Mycothiol S-conjugate amidase is a bacterial enzyme that helps dispose of toxins attached to the small thiol mycothiol. The site considered here is built mostly from helices and loops, and it mixes nonpolar side chains with charged ones.

The target sequence is: MESSSFKAVEIQAPKVVLVVAAHPDDADFGAGGTIAKWIQSGIEIHYCLATSGEAGGFDRTIDRSEIPGIRQLEQTRAGDVYGVSSIEFLGFIDGEVEPSLELRKGISRAIRRVRPDTVICQSPERNYERMPASHPDHLATGEAALRAIYPDSRNPFAFPQLIDEGFEPHSVSQILMMASPRSNFAVDITGTFELKLKALHEHKSQLPTPEKLADMLGQWGSRSALYAGLEDGKLAELFYVASF

The starting design, a minibinder of 74 residues, is: EDPLAGLSPEEREAAEQLLEEAREVAAEASDDDDDDFNSPDVLDLFDFIWQSFSGIGIFMRLFEAIMDILDSAR

Predicted structure:
């Protein structure tokens, strides 16, 4: 690993984690090994998903109006594999997510309800060397999550109707961003890779060739581990960490 | 066989850039009999897929396409 540019940081041990992502399967795909590992160590984890993924899938015979229900059930079953404590779907439209006041309010409500010390979200940072790349829903959800963390959820005057609903302000201490163009933290998922696979296989409507999933994820995880300077044979997930 | 089948115009533009980058990686590595594409460049291609697309099915198709390009360079 002589040419690695990976400059690792440390995190504080999480106790309660909220995962904020745009679509069903995003959290499991980007962080499933980490989620499984942290739950096994006693960390409480909740999901807050902006959409129900109604634009996703490969089976064109399914009525589009039924897709949200199918995707929600698949996500719930995937969460049950690890032991996720709760999953909330905010009901925004797949393909049309913006970092709107309504999305920020929904994420702030989830933060105040769950009271996480740590949020995992998608990075809102573009890679300027690949201007065609970067999924708009991922960027928008990540940006809304960051704004919900600061200042929205810690400011009693941001969305004051949330206090009337019983959701008191709360301050998040650290953020792990999935899909960042620059990673600075790795989680060894070798011991929970099989749980990640099991959870992802619950997303049946999204897997036209489910038998190929293990090879793809294994190659991605092994290269991530090598990049992060882990021993041969390890698998990792990568994040960009920001702290307050 | 067509890894770009069914993609929107925007998705196709991103996928075409991905495949071109994979060809550049393959061209730089073509003479090594120990061809192990564990380099940071290959990880960067996986990151490109993850950042640009939504849906496990699309990710798996594009992953296979870049691996086919890398394997054919050996």
């Amino acid at each position: 690993m002589e040419s690695s540019s990976f400059k690792a940081v440390e995190i504080q041990a999480p106790k309660v984690v909220l995962v904020v992502a745009a679509h069903p399967d995003d959290a499991d795909f980007g962080a499933g090994g980490t989620i499984a590992k942290w739950i096994q160590s006693g960390i409480e984890i909740h999901y807050c998903l902006a959409t129900s993924g109604e634009a996703g899938g490969f089976d064109r015979t399914i009525d589009r109006s039924e897709i949200p229900g199918i995707r929600q059930l698949e996500q719930t079953r995937a969460g049950d594999v690890y032991g996720v404590s709760s999953i909330e779907f905010l009901g925004f439209i797949d393909g049309e997510v913006e970092p709107s006041l309504e999305l920020r309010k929904g994420i702030s409500r989830a933060i105040r309800r769950v009271r996480p010390d740590t949020v995992i979200c998608q990075s809102p940072e573009r890679n300027y060397e690949r201007m065609p790349a970067s999924h708009p829903d991922h960027l928008a959800t990540g940006e809304a999550a960051l704004r919900a963390i600061y200042p929205d959820s810690r400011n009693p005057f941001a969305f004051p109707q949330l206090i009337d609903e019983g959701f008191e302000p709360h301050s998040v201490s650290q953020i792990l961003m999935m899909a960042s163009p620059r990673s600075n933290f790795a989680v060894d998922i070798t011991g929970t890779f099989e749980l990640k696979l099991k959870a992802l296989h619950e997303h049946k409507s999204q897997l036209p060739t489910p038998e190929k999933l293990a090879d793809m994820l294994g190659q991605w995880g092994s290269r991530s581990a090598l990049y992060a300077g882990l021993e041969d044979g390890k698998l990792a997930e990568l994040f960009y960490v920001a702290s307050f | 066989e067509d890894p770009l089948a069914g993609l929107s115009p925007e998705e196709r533009e991103a996928a075409e850039q991905l495949l071109e980058e994979a060809r550049e990686v393959a061209a730089e590595a073509s003479d090594d009999d120990d061809d192990d594409f564990n380099s940071p460049d290959v990880l960067d291609l996986f990151d490109f897929i993850w950042q640009s697309f939504s849906g496990i099915g699309i990710f798996m198709r594009l992953f296979e396409a870049i691996m086919d390009i890398l394997d054919s360079a050996r």

Binder helix 1 lies beside the target loop carrying R130 and P132. Helix 2 reaches both that loop and the target helix carrying W220 and R223, while helix 3 meets target F29, L207 and M216. All structures and outcomes here are computed predictions, and none has been measured. Each step alters the best design so far, called the working design, and is judged against it.

The first step makes F46I in helix 2. All told, the variant is predicted to bind the target more strongly. The phenylalanine rests against target W220 and R223, whereas the isoleucine keeps only W220. Elsewhere, binder F37 settles against R223, and binder Q17 gains contact with target R130 and a hydrogen bond to the backbone of target E129. The smaller side chain may let neighbouring parts of the binder seat better. F46I enters the working design.

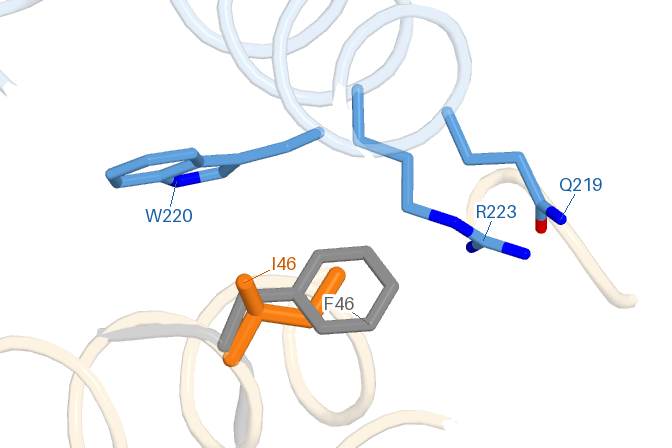
F46I beside target Q219, W220 and R223, with the old side chain in gray, the new one in orange and target residues in blue. Each close-up shows one of several predicted models, with close polar atoms joined by dashes; some don't hold up in repeat predictions, and the text doesn't count them.

The next change is S39D, in the loop before helix 2. For this variant, predicted binding stays about the same. Serine and aspartate both merely graze target R223. An acid near an arginine might form a salt bridge, but none appears, and S39 stays.

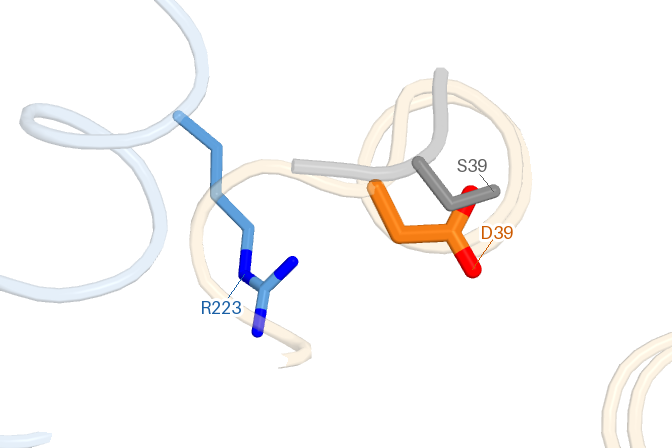
S39D beside target R223.

I46L in helix 2 is then paired with I56T in helix 3. The pair severely compromises predicted affinity. In the working design, I46 touches target W220, and I56 nestles among target D25, F29 and L207. The variant cannot be placed reliably, so its contacts are unknown. A smaller, more polar threonine may fill the space at 56 poorly, though the differently shaped leucine could also contribute. Neither is kept.

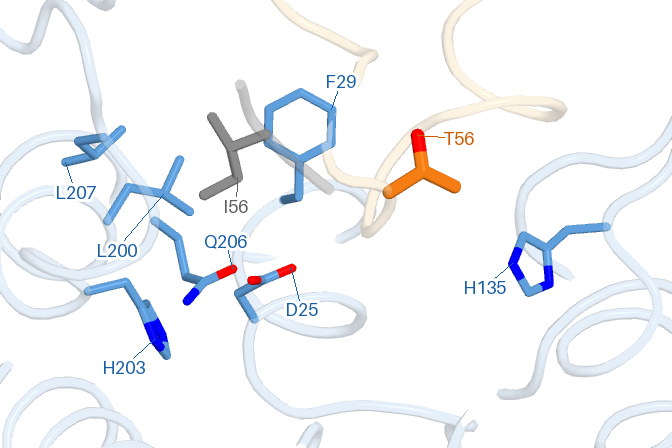
I56T, with the variant laid onto the earlier design's pose, near target D25, F29, H203 and L207.

F48Y in helix 2 comes with F59L in helix 3. In predicted binding, the advantage goes to the working design by a wide margin. F48 touches target R130 and A133, but the tyrosine keeps only R130. F59 spans target F29, M216 and W220, but the leucine reaches only F29. Helix 1 also loses contacts with target E129, R130 and P132. Reduced nonpolar coverage is a plausible cause, although the two changes cannot be separated, and both are dropped.

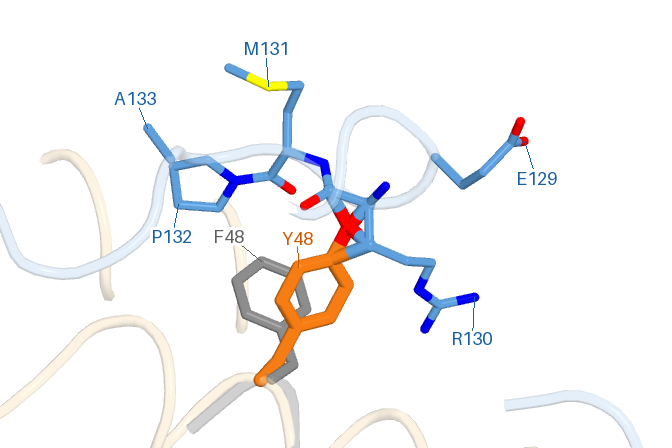
F48Y beside the target stretch from E129 to A133.

When E13D in helix 1 and G57K in helix 3 are introduced, the modelled complex is about as tight as before. The shorter aspartate lets go of target P132. The lysine leans on target P208, replacing the glycine's backbone hydrogen bond to target Q206. Binder Q17, F37 and N38 also lose some packing. These contacts appear either dispensable or offset by the new one, and the working design stands.

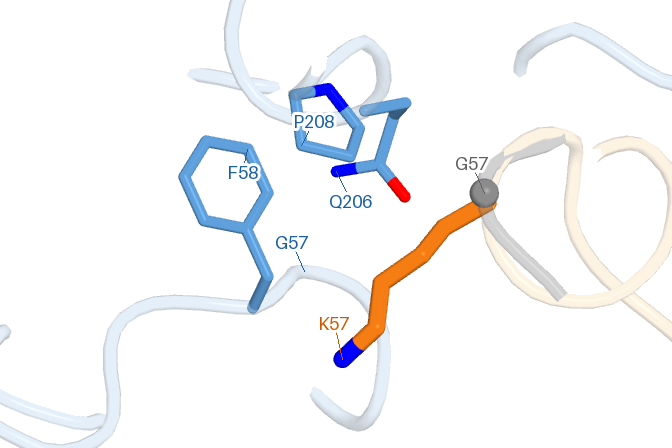
Binder G57K near target Q206, P208, F58 and the target's own G57.

The W50Y variant, altered in helix 2, is expected to bind about as tightly as the working design. The tyrosine retains the tryptophan's contacts with target F29, G30, A179 and W220, giving up D26 and M178. Binder E64 gains contact with target M216, while backbone hydrogen bonds to target H135 and Q206 disappear. A smaller aromatic ring seems sufficient for this pocket, but the step leaves the working design as it is.

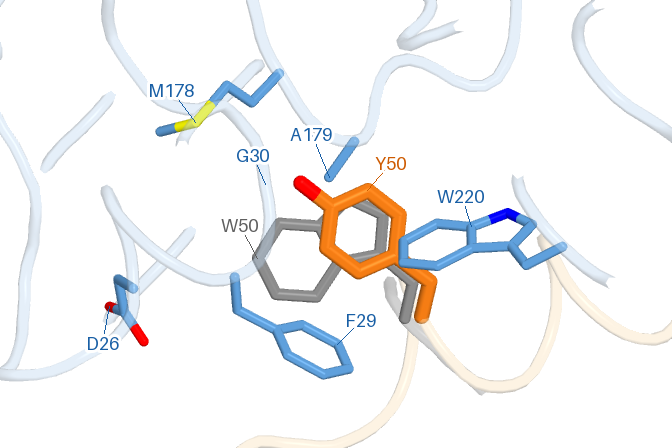
W50Y among target D26, F29, G30, M178, A179 and W220.

F48W and S52A are made together in helix 2. All told, the variant is predicted to bind much like the working design. The tryptophan stays against target R130 and trades A133 for M131, while the alanine touches A133 as the serine does. Binder E64 again picks up target M216, but helix 1 loses contacts with target E129, R130 and P132. Gains and losses may cancel, and the pair is not adopted.

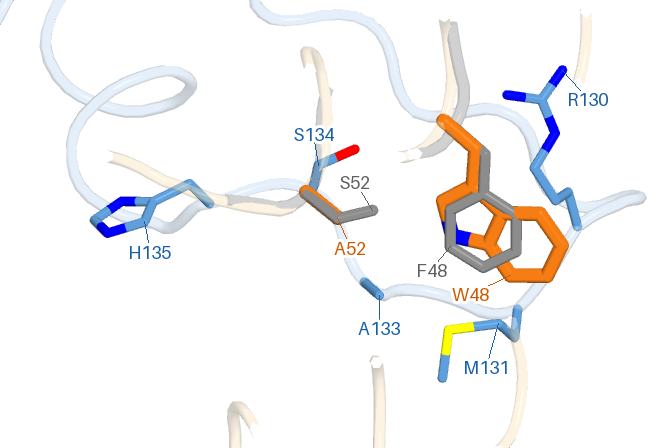
F48W and S52A near target R130, M131, A133, S134 and H135.

For the variant combining S52V in helix 2 with I56S in helix 3, predicted binding deteriorates sharply. S52 normally adjoins target A133, and I56 target D25, F29 and L207; no dependable arrangement emerges for their replacements. Both variants with a small polar residue at 56 fare very badly, which suggests a need for nonpolar bulk there. Each carries a second change, however, and here the branched valine could crowd A133. Both changes are discarded.

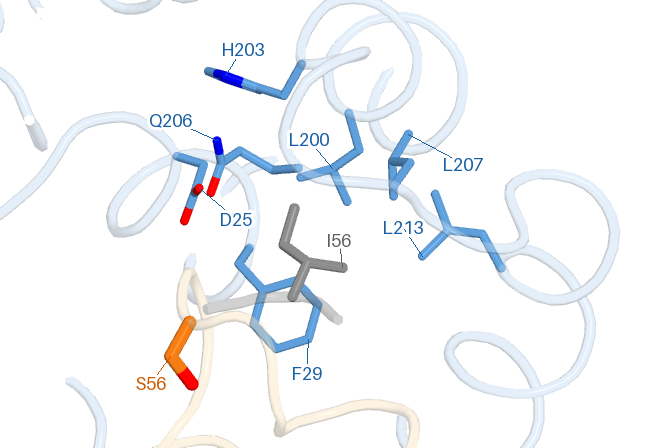
I56S, with the variant laid onto the earlier design's pose, near target D25, F29, L207 and L213.

The N38S change, in the loop before helix 2, leaves predicted affinity essentially intact. The asparagine lies against target L226, whereas the serine finds no lasting partner, and neighbouring binder F37 loses its backbone hydrogen bond and packing with target R223. These loop contacts seem to contribute little. N38 remains.

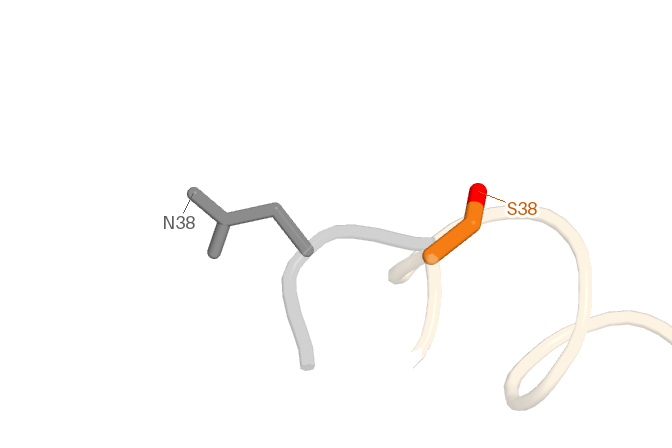
N38S, with the old binder laid onto the new pose and no target residue close enough to be drawn.

With Q17F in helix 1, the predicted binding advantage lies with the working design. The phenylalanine preserves the glutamine's contacts with target R130 and P132, but its ring cannot make the hydrogen bond to the backbone of target E129. Binder E13 and F37 also lose packing, and a new backbone hydrogen bond between binder D44 and target R130 apparently fails to compensate. A polar side chain may suit this spot better, and Q17 is retained.

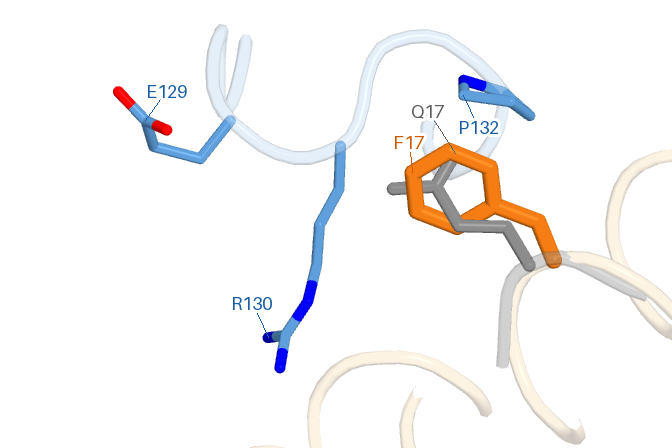
Q17F beside target E129, R130 and P132.

When D47N and F48M are introduced in helix 2, the complex is predicted to be about equally tight. The aspartate's hydrogen bond to target W220 gives way to a glancing contact, and the methionine keeps target R130 while exchanging A133 for M131. Binder L18 now meets M131, binder D41 forms a salt bridge with R130, and binder S52 hydrogen bonds to the backbone of A133. Helix 1 meanwhile loses contacts with target E129 and P132. The interface seems to rearrange without net benefit, so neither change is carried forward.

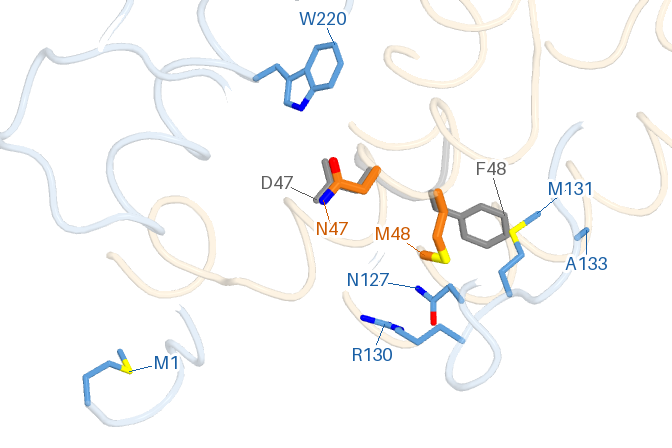
F48M and D47N near target R130, M131, A133 and W220.

The variant carrying E13F in helix 1 and L43N in helix 2 is expected to bind less tightly than the working design. Position 13 touches target P132 with either side chain. L43, however, lies across target R223, S224 and Y227, and the asparagine reaches only Y227. Binder A14, Q17 and F37 lose contacts too. Removing the leucine's nonpolar surface is a likely cause, though E13F may share responsibility. The pair is set aside.

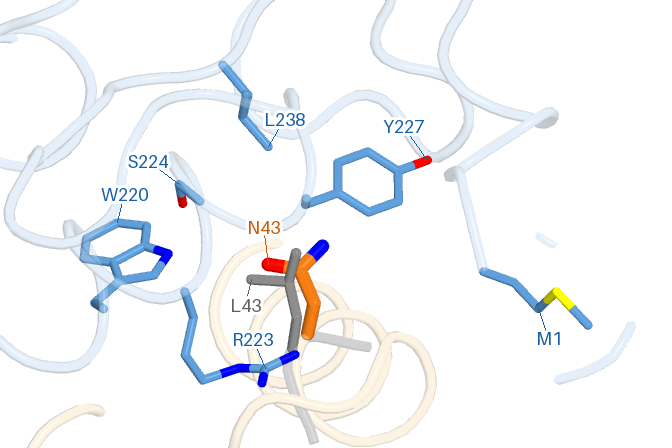
L43N near target W220, R223, S224 and Y227.

W50Y and S52A are now combined in helix 2. All told, this variant is predicted to bind more strongly. The tyrosine again sits against target F29, G30, A179 and W220, releasing D26 and M178, and the alanine keeps target A133. Binder Q51 gains contact with A133, while helix 1 loses contacts with target E129 and P132.

Since W50Y alone makes little difference, the alanine appears to help in the presence of the tyrosine, perhaps by favouring the helix and offering A133 a nonpolar neighbour. It brings no evident gain alongside F48W, so its value may depend on context. Both changes join F46I in the working design.

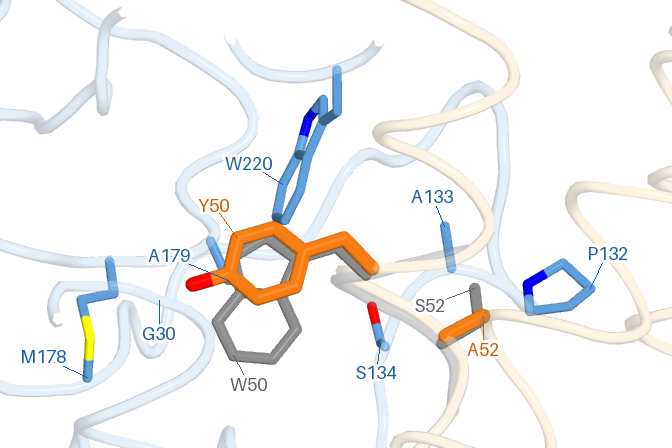
W50Y and S52A near target G30, A133, M178, A179 and W220.

For the variant with A52D in helix 2 and S54V in the following loop, computed binding falls steeply. A52 and S54 lie against target A133 and H135, respectively, and the variant has no trustworthy placement for comparison. A charge at 52 could be costly to bury, or the valine could strain the turn toward helix 3. Neither change is taken up.

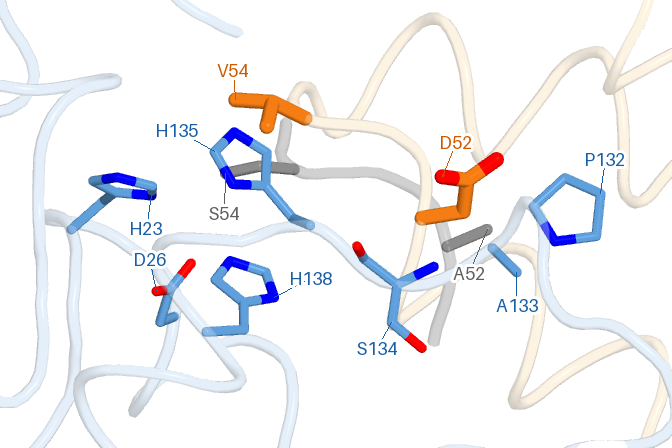
A52D and S54V near target D26, A133, H135 and H138.

Together, N38D in the loop before helix 2 and D47N within that helix leave predicted affinity about where it is. Either residue at 38 only brushes target R223 and L226. The asparagine at 47 this time preserves the hydrogen bond to target W220, and binder A14 regains target P132. A negative charge at 47 thus seems unnecessary, but the working design keeps N38 and D47.

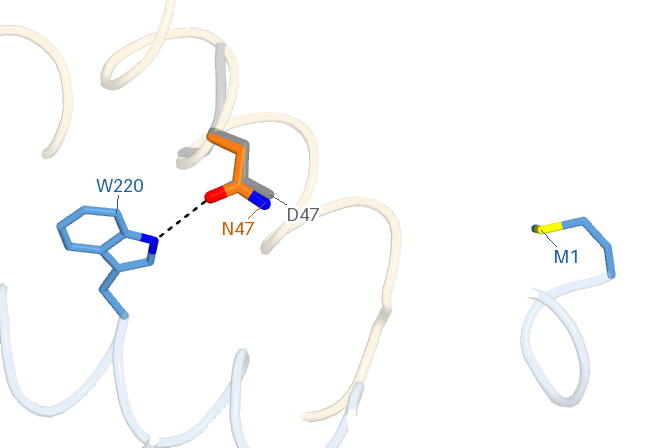
D47N beside target M1 and W220.

F37P, in the same loop, is tried with the reversal I46F. The comparison of predicted binding favours the working design. The proline preserves the backbone hydrogen bond to target R223, and the phenylalanine touches target Q219 and R223 as well as the isoleucine's partner, W220. More contact need not mean a better fit. The result agrees with the earlier preference for isoleucine, although proline's rigidity may also matter. Both changes are rejected.

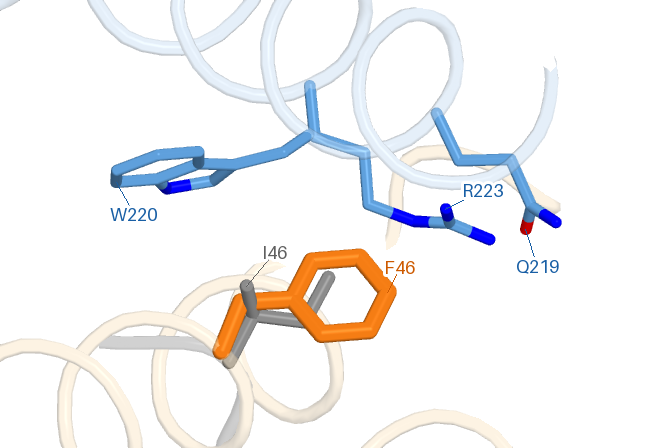
I46F beside target Q219, W220 and R223.

When F53Q is introduced in the loop between helices 2 and 3, the modelled complex is far weaker. The phenylalanine only skims target H135 and H138, and the glutamine does likewise, also grazing target F29. These contacts do not explain the loss; the ring may instead support the binder's own turn. F53 stays.

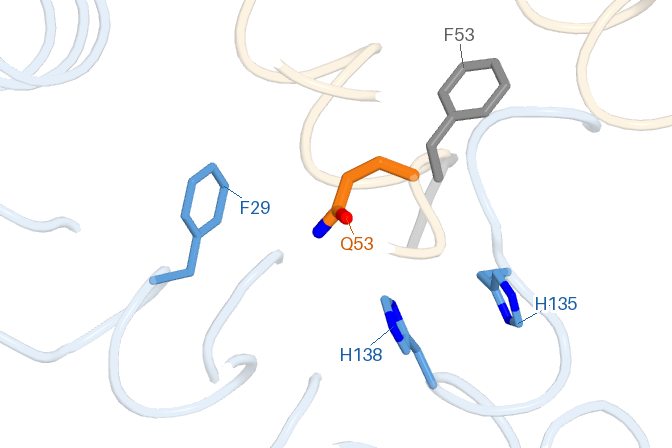
F53Q near target F29, H135 and H138.

The best design overall carries F46I, W50Y and S52A. It is predicted to bind far better than the starting design, and its interface is modelled with confidence.

Its sequence is: EDPLAGLSPEEREAAEQLLEEAREVAAEASDDDDDDFNSPDVLDLIDFIYQAFSGIGIFMRLFEAIMDILDSAR

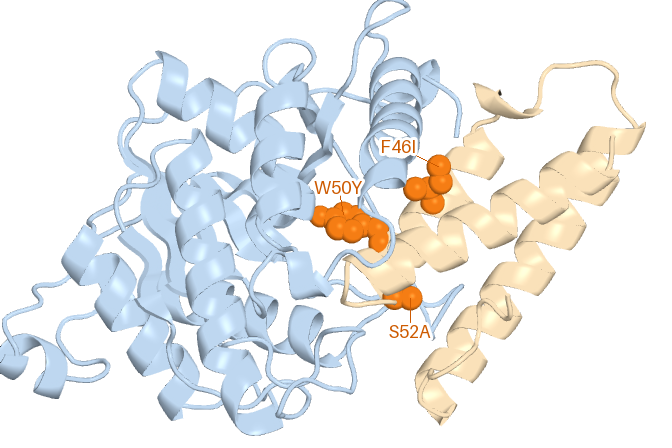
The whole final complex, with the target in pale blue, the binder in pale orange and the side chains from F46I, W50Y and S52A as orange spheres.

For this target, the predictions favour an interface carried by binder helices 2 and 3. On helix 2, they favour leucine at 43 against target R223 and Y227, isoleucine over phenylalanine at 46 against target W220, and tyrosine at 50 near target F29 paired with alanine at 52 beside target A133. Position 48 appears to accept several large nonpolar side chains against target R130. On helix 3, they favour keeping nonpolar I56 and aromatic F59 around target F29, although that evidence comes from paired changes. Polar contacts complete the modelled interface: binder Q51 bonds to the backbone of target H135 and S180, binder E21 and D44 pair with target R130, and binder E64 pairs with target K212.

The predictions argue against phenylalanine at binder position 17 and, strongly, against glutamine at 53. With less certainty about the individual cause, they disfavour polar residues at 43 and 56, valine or aspartate at 52, valine at 54, and F48Y together with F59L. Small polar substitutions at 38 and 39 offer no expected gain.